Minibinder variants against a Nitrososphaerota (d)CMP kinase

The target is (d)CMP kinase from Nitrososphaerota.

Target sequence: MARKKILILISGLAASGKSTLSKRLASTLGINYYSGGDALRRLAMSQGFSPVGKKWWDTEEGMRFLSMRQQDPMFDKKVDEELKKIAGEGSAVIDSWVLPWLIDEGFKIWLKTSVEARARRMQRRDKISFEEAVRVIQERDRKNQDLYYSLYGIKLGEDLKPFHLVLDTSNLGAEAVYKIVLTAVKQYFRLR

Starting minibinder, 63 residues: MKLPAIFFVILDEDGNEVGKALIREMEDGDYELKIKKPDSVKDPRVVMTGVSDFQEDDLKILQ

Modelled complex:
Amino acid sequence: MARKKILILISGLAASGKSTLSKRLASTLGINYYSGGDALRRLAMSQGFSPVGKKWWDTEEGMRFLSMRQQDPMFDKKVDEELKKIAGEGSAVIDSWVLPWLIDEGFKIWLKTSVEARARRMQRRDKISFEEAVRVIQERDRKNQDLYYSLYGIKLGEDLKPFHLVLDTSNLGAEAVYKIVLTAVKQYFRLR
Amino acid sequence: MKLPAIFFVILDEDGNEVGKALIREMEDGDYELKIKKPDSVKDPRVVMTGVSDFQEDDLKILQ
Repeated sequence: MARKKILILISGLAASGKSTLSKRLASTLGINYYSGGDALRRLAMSQGFSPVGKKWWDTEEGMRFLSMRQQDPMFDKKVDEELKKIAGEGSAVIDSWVLPWLIDEGFKIWLKTSVEARARRMQRRDKISFEEAVRVIQERDRKNQDLYYSLYGIKLGEDLKPFHLVLDTSNLGAEAVYKIVLTAVKQYFRLR
Repeated sequence: MKLPAIFFVILDEDGNEVGKALIREMEDGDYELKIKKPDSVKDPRVVMTGVSDFQEDDLKILQ
């Protein structure tokens, strides 16, 4: 059998479950998982930082690196360029906000999830009220929508033309979502 | 207990519906994908339209 690159790009708005799904798919398929956080670490390393451990972001060094985001209008573009490099390196599942619009490669999945469903997930995770979860999600969505429109002219969550699969997960549990997506992935890449 | 089916439309580059698909859980726990589209459509886009309990007549959608 010919060995084929398996590249899967999963996107969705805040608290859509893309990280959980992406990690599980990568584990099942025996391929690497990457996120925007991994690209951010690569960017930090390329600029001379040593981002070791999960708590590095809370150190003075980590905070100094992240403050560059506010001072460099090209910062987020540089992070996206690191994601493009990762996508070019080999098989992977990549969860990202915008990568599916930026490259012409990979099987592209959008997780369409209602604000209500995403807010209930955040409410359980962060132990905050439903109303607070809605406000946080809407603010986070608005911030990223504004950012990516400014950088690329992309209407995040509105123009879904790049995606091969658009799945409404609002009324589906995580197990069902995983099995549905795995079935579609197996078909797209002709896997057993 | 009834098992759900997930329904999809298949769109061409211009957004026109050119086919249909469904995914369902089989009684043995495996998942089945049924798809109908013209062979001429090389880069289809698959969009979920709904979920319902599977009925044998749902297969007529693929004809």

All structures and outcomes here are computed, with each verdict resting on a predicted interface and not on a measurement.

The first candidate makes the change E13Q in a loop of the starting binder, which serves as the template until a better design replaces it. E13 only grazes target K161. Predicted binding stays about the same, and the change is not kept. Q13 has no steady contact with the target, so the negative charge here seems to matter little.

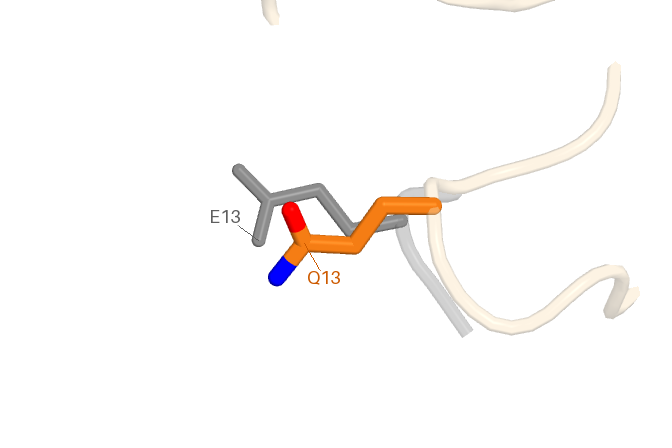
E13Q, with the old side chain in gray and the new one in orange; target residues, blue in close-ups, are too distant to be drawn here. Dashes in these pictures mark polar contacts in a single prediction; the text goes by what most predictions agree on, which may be fewer bonds.

R45E reverses a charge on binder strand 4, where R45 rests against target K161. The change is predicted to weaken binding, and the template keeps its arginine. The candidate cannot be placed reliably on the target, so its contacts are unknown. A nearby lysine is evidently not enough to make glutamate a good choice.

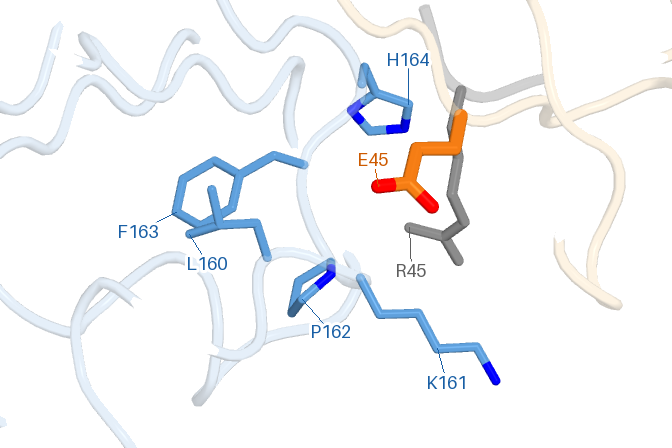
R45E, laid onto the template's pose, with target residues L160 through H164.

V46L lengthens the next side chain on strand 4. V46 touches target L165, and its backbone hydrogen bonds to the backbones of target H164 and V166, as neighboring strands do in a sheet. Leucine is predicted to strengthen binding greatly, and this candidate becomes the template. L46 keeps the backbone bonds but no longer contacts L165, so the contacts do not explain the gain.

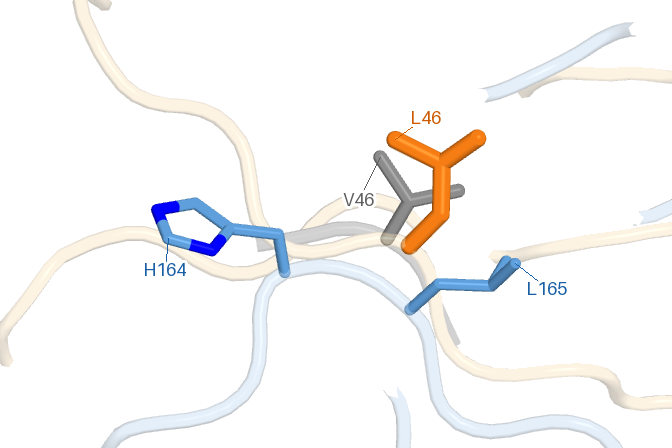
V46L beside target H164 and L165.

In the new template, binder R45 lies against target K161 and hydrogen bonds to the backbones of target L160 and K161. R45H puts a shorter, mostly neutral ring in its place. Weaker binding is predicted, and the change is set aside. H45 bonds to the backbone of target F163 instead, while binder D43 comes against target H164 and binder I23 loses target T183. In this setting, the new contacts may not make up for those given up.

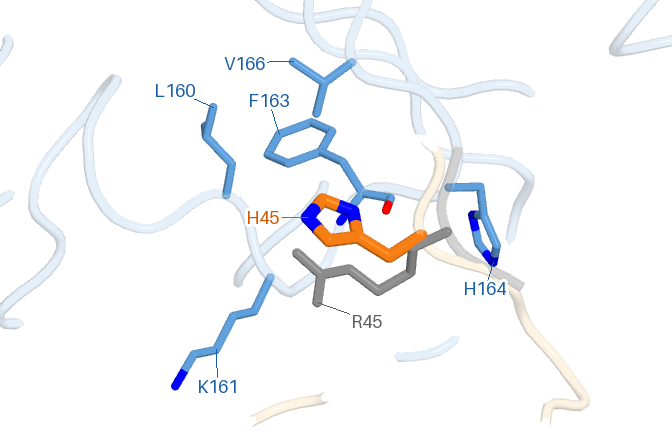
R45H with target L160, K161, F163, H164 and V166.

I6W+F8L+I23F resizes three hydrophobic residues on binder strands 1 and 2. I6 touches target I180, F8 covers target L165 and L167, and I23 meets target I180 and T183. The combination is predicted to weaken binding sharply and is dropped. No dependable bound arrangement emerges. Larger rings at 6 and 23 may crowd each other around I180, or leucine may underfill the space at 8, but no single change can be blamed.

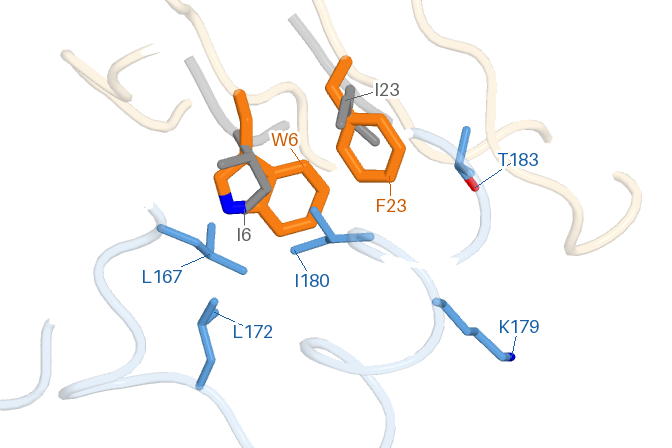
I23F and I6W with target L167, L172, K179, I180 and T183.

R45W swaps in a bulky aromatic for the binder arginine that leans on target K161 and bonds to the target backbone at L160 and K161. The predicted loss of binding is large, so R45 stays. W45 spreads over target L160, K161, F163 and H164 and bonds to the backbone of F163, but the arginine's hydrogen bonds are gone. This target loop may reward well-placed hydrogen bond donors more than broad coverage.

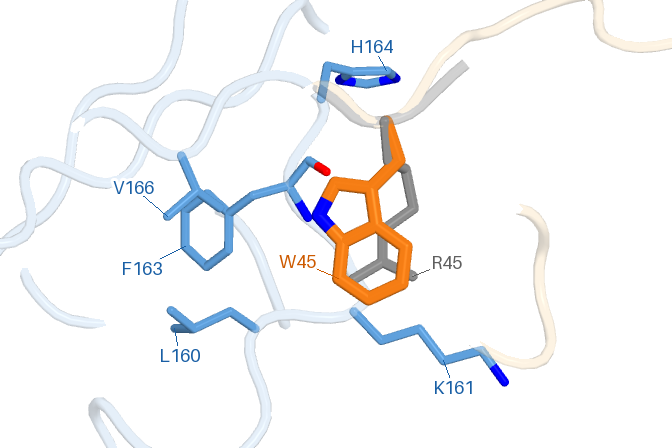
R45W among target L160, K161, F163, H164 and V166.

On binder strand 3, E32L replaces an acid that has only marginal contact with target T183. This is predicted to weaken binding, and the template is unchanged. L32 touches T183 just as lightly, so the contacts offer no explanation. Since side chains alternate sides along a strand, position 32 may face mostly toward solvent, where glutamate would be more at home.

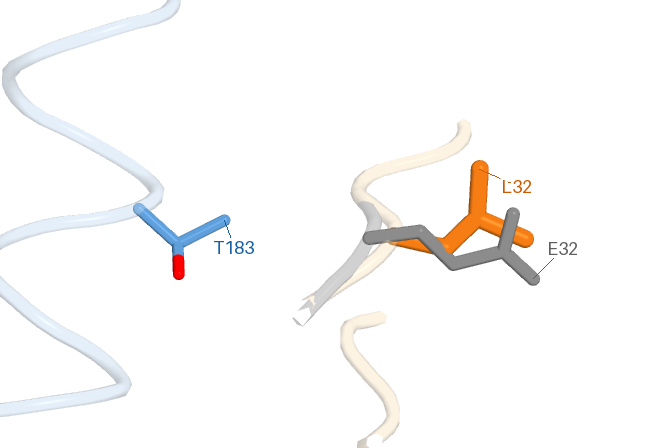
E32L near target T183.

I6F puts an aromatic ring on binder strand 1, where I6 contacts I180 in a target helix. The change is predicted to strengthen binding and joins L46 in the template. F6 keeps I180 and also reaches target L172, which suggests that the ring fills a hydrophobic space isoleucine leaves partly open. Elsewhere, the backbone of binder G29 gains a hydrogen bond to target K179, binder Y31 picks up I180, and binder R45 adds a bond to the backbone of target F163. Binder I23 loses its contact with target T183.

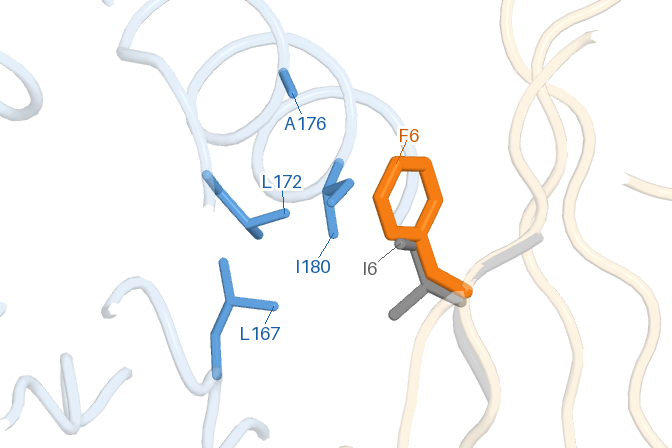
I6F with target L167, L172, A176 and I180.

R45K conserves the positive charge of binder R45, which now bonds to the target backbone at L160, K161 and F163 and still rests on K161. The prediction is essentially unchanged, and the template retains arginine. K45 keeps the bond to K161 and lies against target H164. Another flexible, positively charged donor can apparently stand in without reproducing every bond.

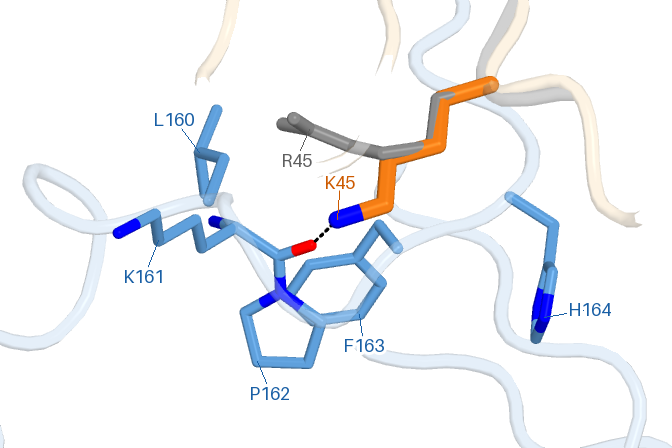
R45K alongside target residues L160 through H164.

F8Q+I23K+Y31R brings polar and charged groups onto binder strands 1, 2 and 3. In the template, F8 sits on target L165 and L167, I23 on target I180, and Y31 on target K179, I180 and T183. Together the changes are predicted to weaken binding severely, and none is kept. The binder's position becomes uncertain. A likely cause is the cost of burying water-loving groups against leucines and isoleucine, perhaps with repulsion from K179, though the three effects cannot be separated.

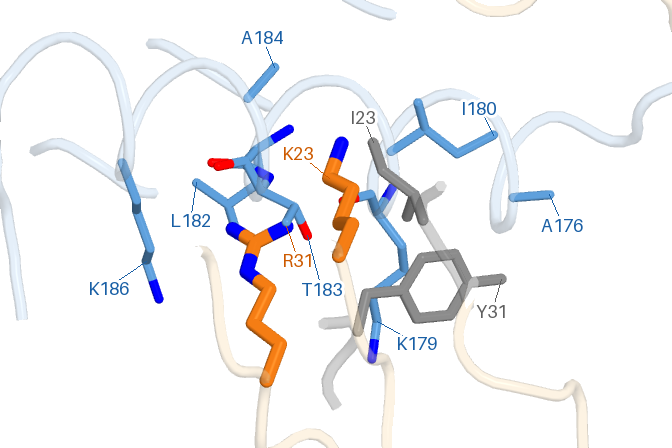
Y31R and I23K, laid onto the template's pose, with target residues including K179, I180 and T183.

E13Q is tried on the template that now carries F6 and L46, where binder E13 still just brushes target K161. It neither strengthens nor weakens predicted binding appreciably and is left out. Q13 again forms no lasting contact, consistent with a loop position at the fringe of the interface.

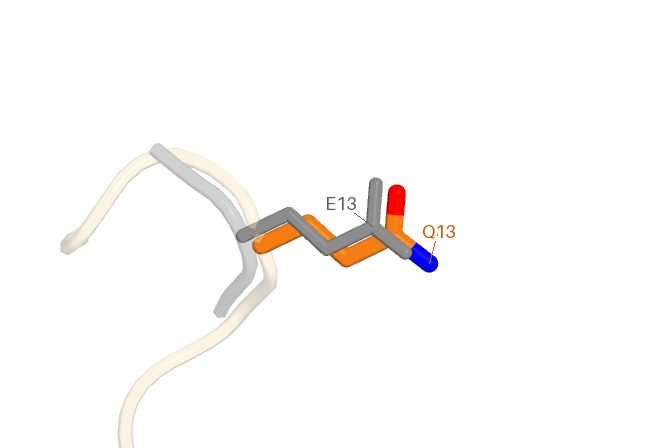
E13Q, with no target residue near enough to be drawn.

I35Y places a larger, aromatic side chain on binder strand 3, where I35 contacts target Q187. Predicted binding holds level, and I35 remains. Y35 meets the same glutamine and finds no other partner, which may be why its extra size brings no benefit.

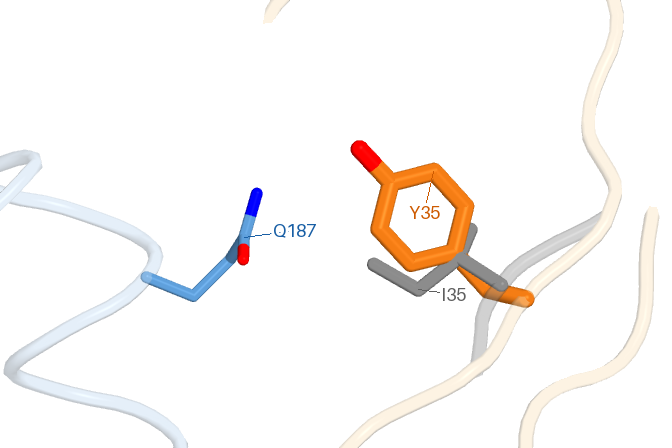
I35Y next to target Q187.

I35V+L46F+M48Q alters binder strands 3 and 4. I35 touches target Q187, and L46 pairs through its backbone with target H164 and V166. M48 also pairs with V166, while its side chain lies across target L167, D168 and L172. Binding is predicted to be much weaker, and the template stands.

V35 has no steady target contact. F46 and Q48 preserve the backbone pairing, and Q48 touches D168 and bonds to its backbone, but it gives up both leucines. Binder Y31 also loses target T183, while binder R45 gains target H164. Lost hydrophobic contact at 48 is a plausible cause, although the other two changes may contribute.

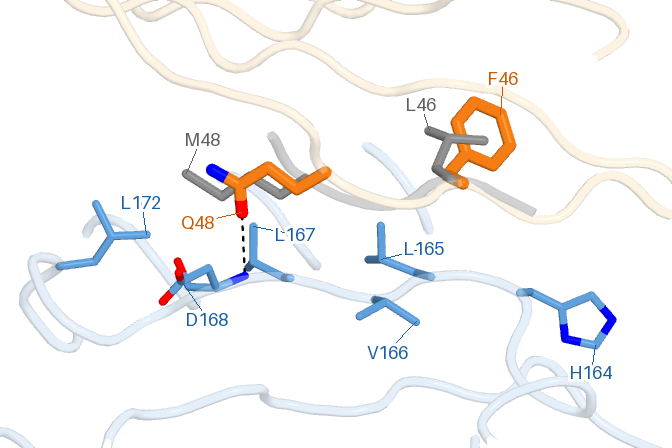
M48Q and L46F with target H164 through D168 and L172.

Y31Q+D43E+M48V changes three separate parts of the binder. Y31 lies along target K179, I180 and T183, the loop residue D43 lightly touches target H164 and Y188, and M48 bonds to the backbone of target V166 while covering target L167, D168 and L172. A large predicted weakening rules this candidate out. Its modelled placement is too uncertain to give contacts. Losing the ring at 31 and the reach at 48 could strip away hydrophobic contact, but a role for D43E cannot be excluded.

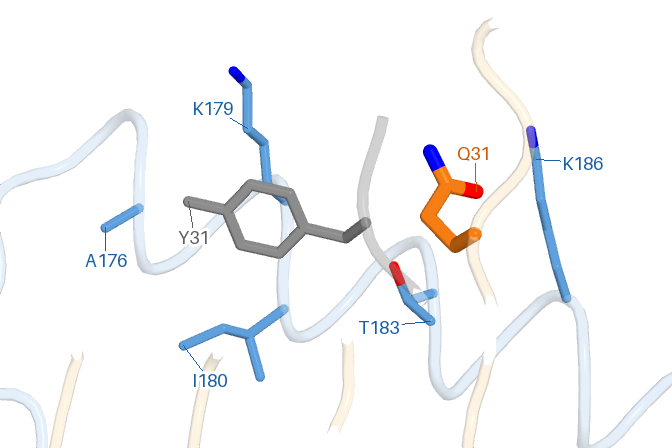
Y31Q with target A176, K179, I180, T183 and K186.

L33K introduces a charge on binder strand 3, where L33 rests against target Q187. This one change is predicted to weaken binding greatly and is discarded. The candidate has no reliable docked position to inspect. Although its partner is polar, L33 may be largely buried, either at the interface or within the binder's own fold, and lysine would be costly in both cases.

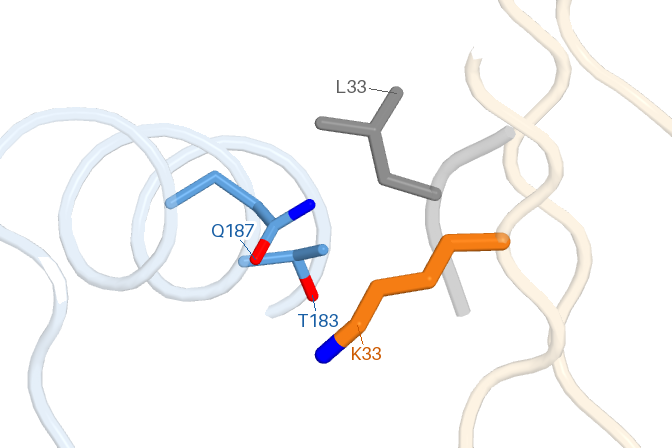
L33K near target T183 and Q187.

Y31A+L46M+M48G shortens two binder side chains and makes a third more flexible. Y31 contacts target K179, I180 and T183, L46 pairs with the target backbone at H164 and V166, and M48 pairs with V166 and spans target L167, D168 and L172. Predicted binding falls steeply, so the changes are not carried forward.

A31 retains only T183, and G48 only its backbone bond. M46 keeps the pairing and adds target L165. Binder I23 regains T183, and binder R45 loses its bond to target F163. The changes are not isolated, but the result suggests that strand pairing needs the support of side-chain packing around it.

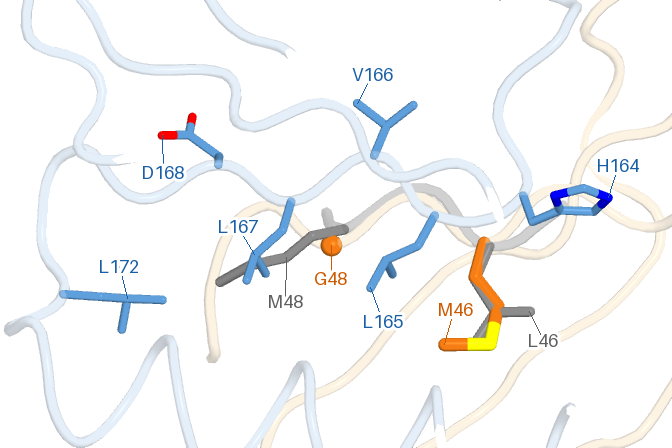
L46M and M48G with target H164 through D168 and L172.

V47T exchanges a methyl for a hydroxyl on binder strand 4, where V47 touches target V166. There is little difference in predicted binding, and valine stays in the template. T47 keeps the V166 contact, probably because it has nearly the same branched shape. Nearby, binder D43 settles against target Y188, and binder R45 gains target H164 while losing its bonds to the target backbone at L160 and F163.

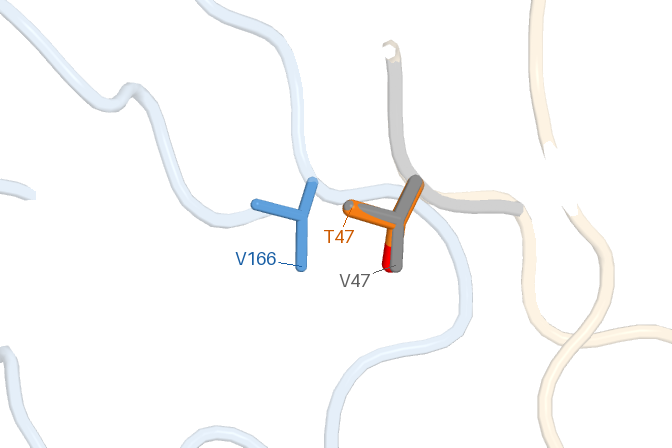
V47T beside target V166.

P4R+I10V+R45H combines two changes on binder strand 1 with one on strand 4. Neither P4 nor I10 has a steady target contact, while R45 rests on target K161 and bonds to the target backbone at L160, K161 and F163. The set is predicted to strengthen binding, and all three changes enter the template.

R4 makes glancing contact with target L172 and A176, and V10 still has no steady partner. H45 bonds to the backbones of K161 and F163 and lies against target F163 and H164. R45H alone is predicted to weaken binding on the earlier template, which lacks F6, so the histidine may fit differently here, or the strand 1 changes may supply the gain. None of the three can be credited on its own.

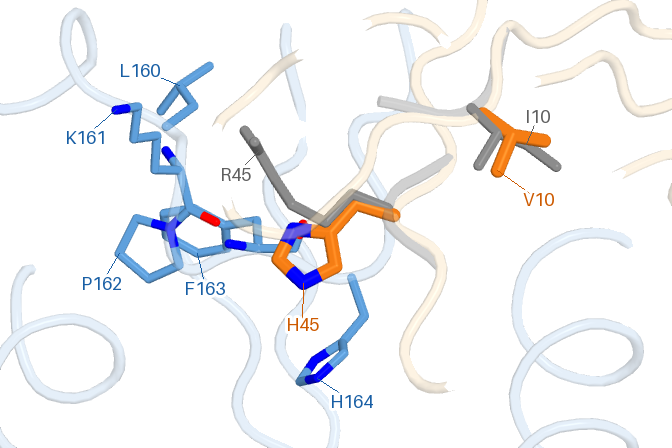
R45H and I10V with target residues L160 through H164.

This candidate is the best overall. It differs from the start by P4R+I6F+I10V+R45H+V46L, is predicted to bind far more strongly, and has a confidently modelled interface.

Final sequence: MKLRAFFFVVLDEDGNEVGKALIREMEDGDYELKIKKPDSVKDPHLVMTGVSDFQEDDLKILQ

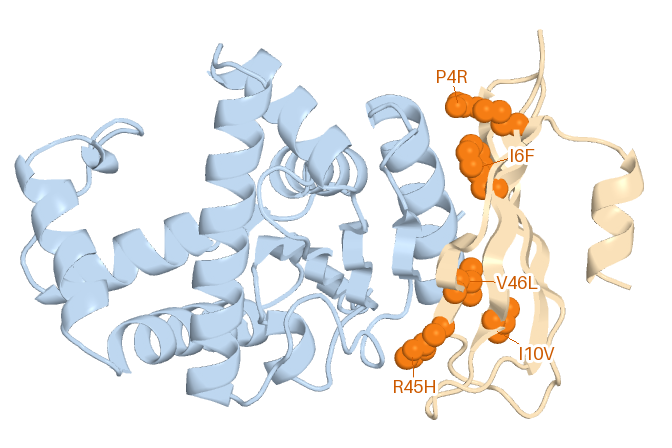
The whole final complex, with the target in pale blue, the binder in pale orange and the side chains that differ from the start as orange spheres.

The predictions favor a binder that pairs strand 4 with target H164 and V166 through the backbones of positions 46 and 48, and surrounds that pairing with hydrophobic side chains. The clearest preferences are leucine over valine at binder position 46 and phenylalanine over isoleucine at 6, where the ring spans target L172 and I180. Leucine is also strongly preferred to lysine at 33, against target Q187. Binder F8 on target L165 and L167, binder Y31 along target K179, I180 and T183, and binder M48 across target L167, D168 and L172 all appear to need large, mostly nonpolar side chains, though that evidence comes only from combined changes.

At binder position 45, the predictions favor a side chain that donates a hydrogen bond to the backbone of target K161: arginine, lysine or, in the final context, histidine. There is room for variation at 13, 35 and 47, which accept glutamine, tyrosine and threonine respectively. The changes to avoid are glutamate or tryptophan at 45, leucine at 32, lysine at 33, the bulky combination I6W+F8L+I23F, and combinations that shrink the hydrophobic side chains at 8, 31 and 48 or make them polar.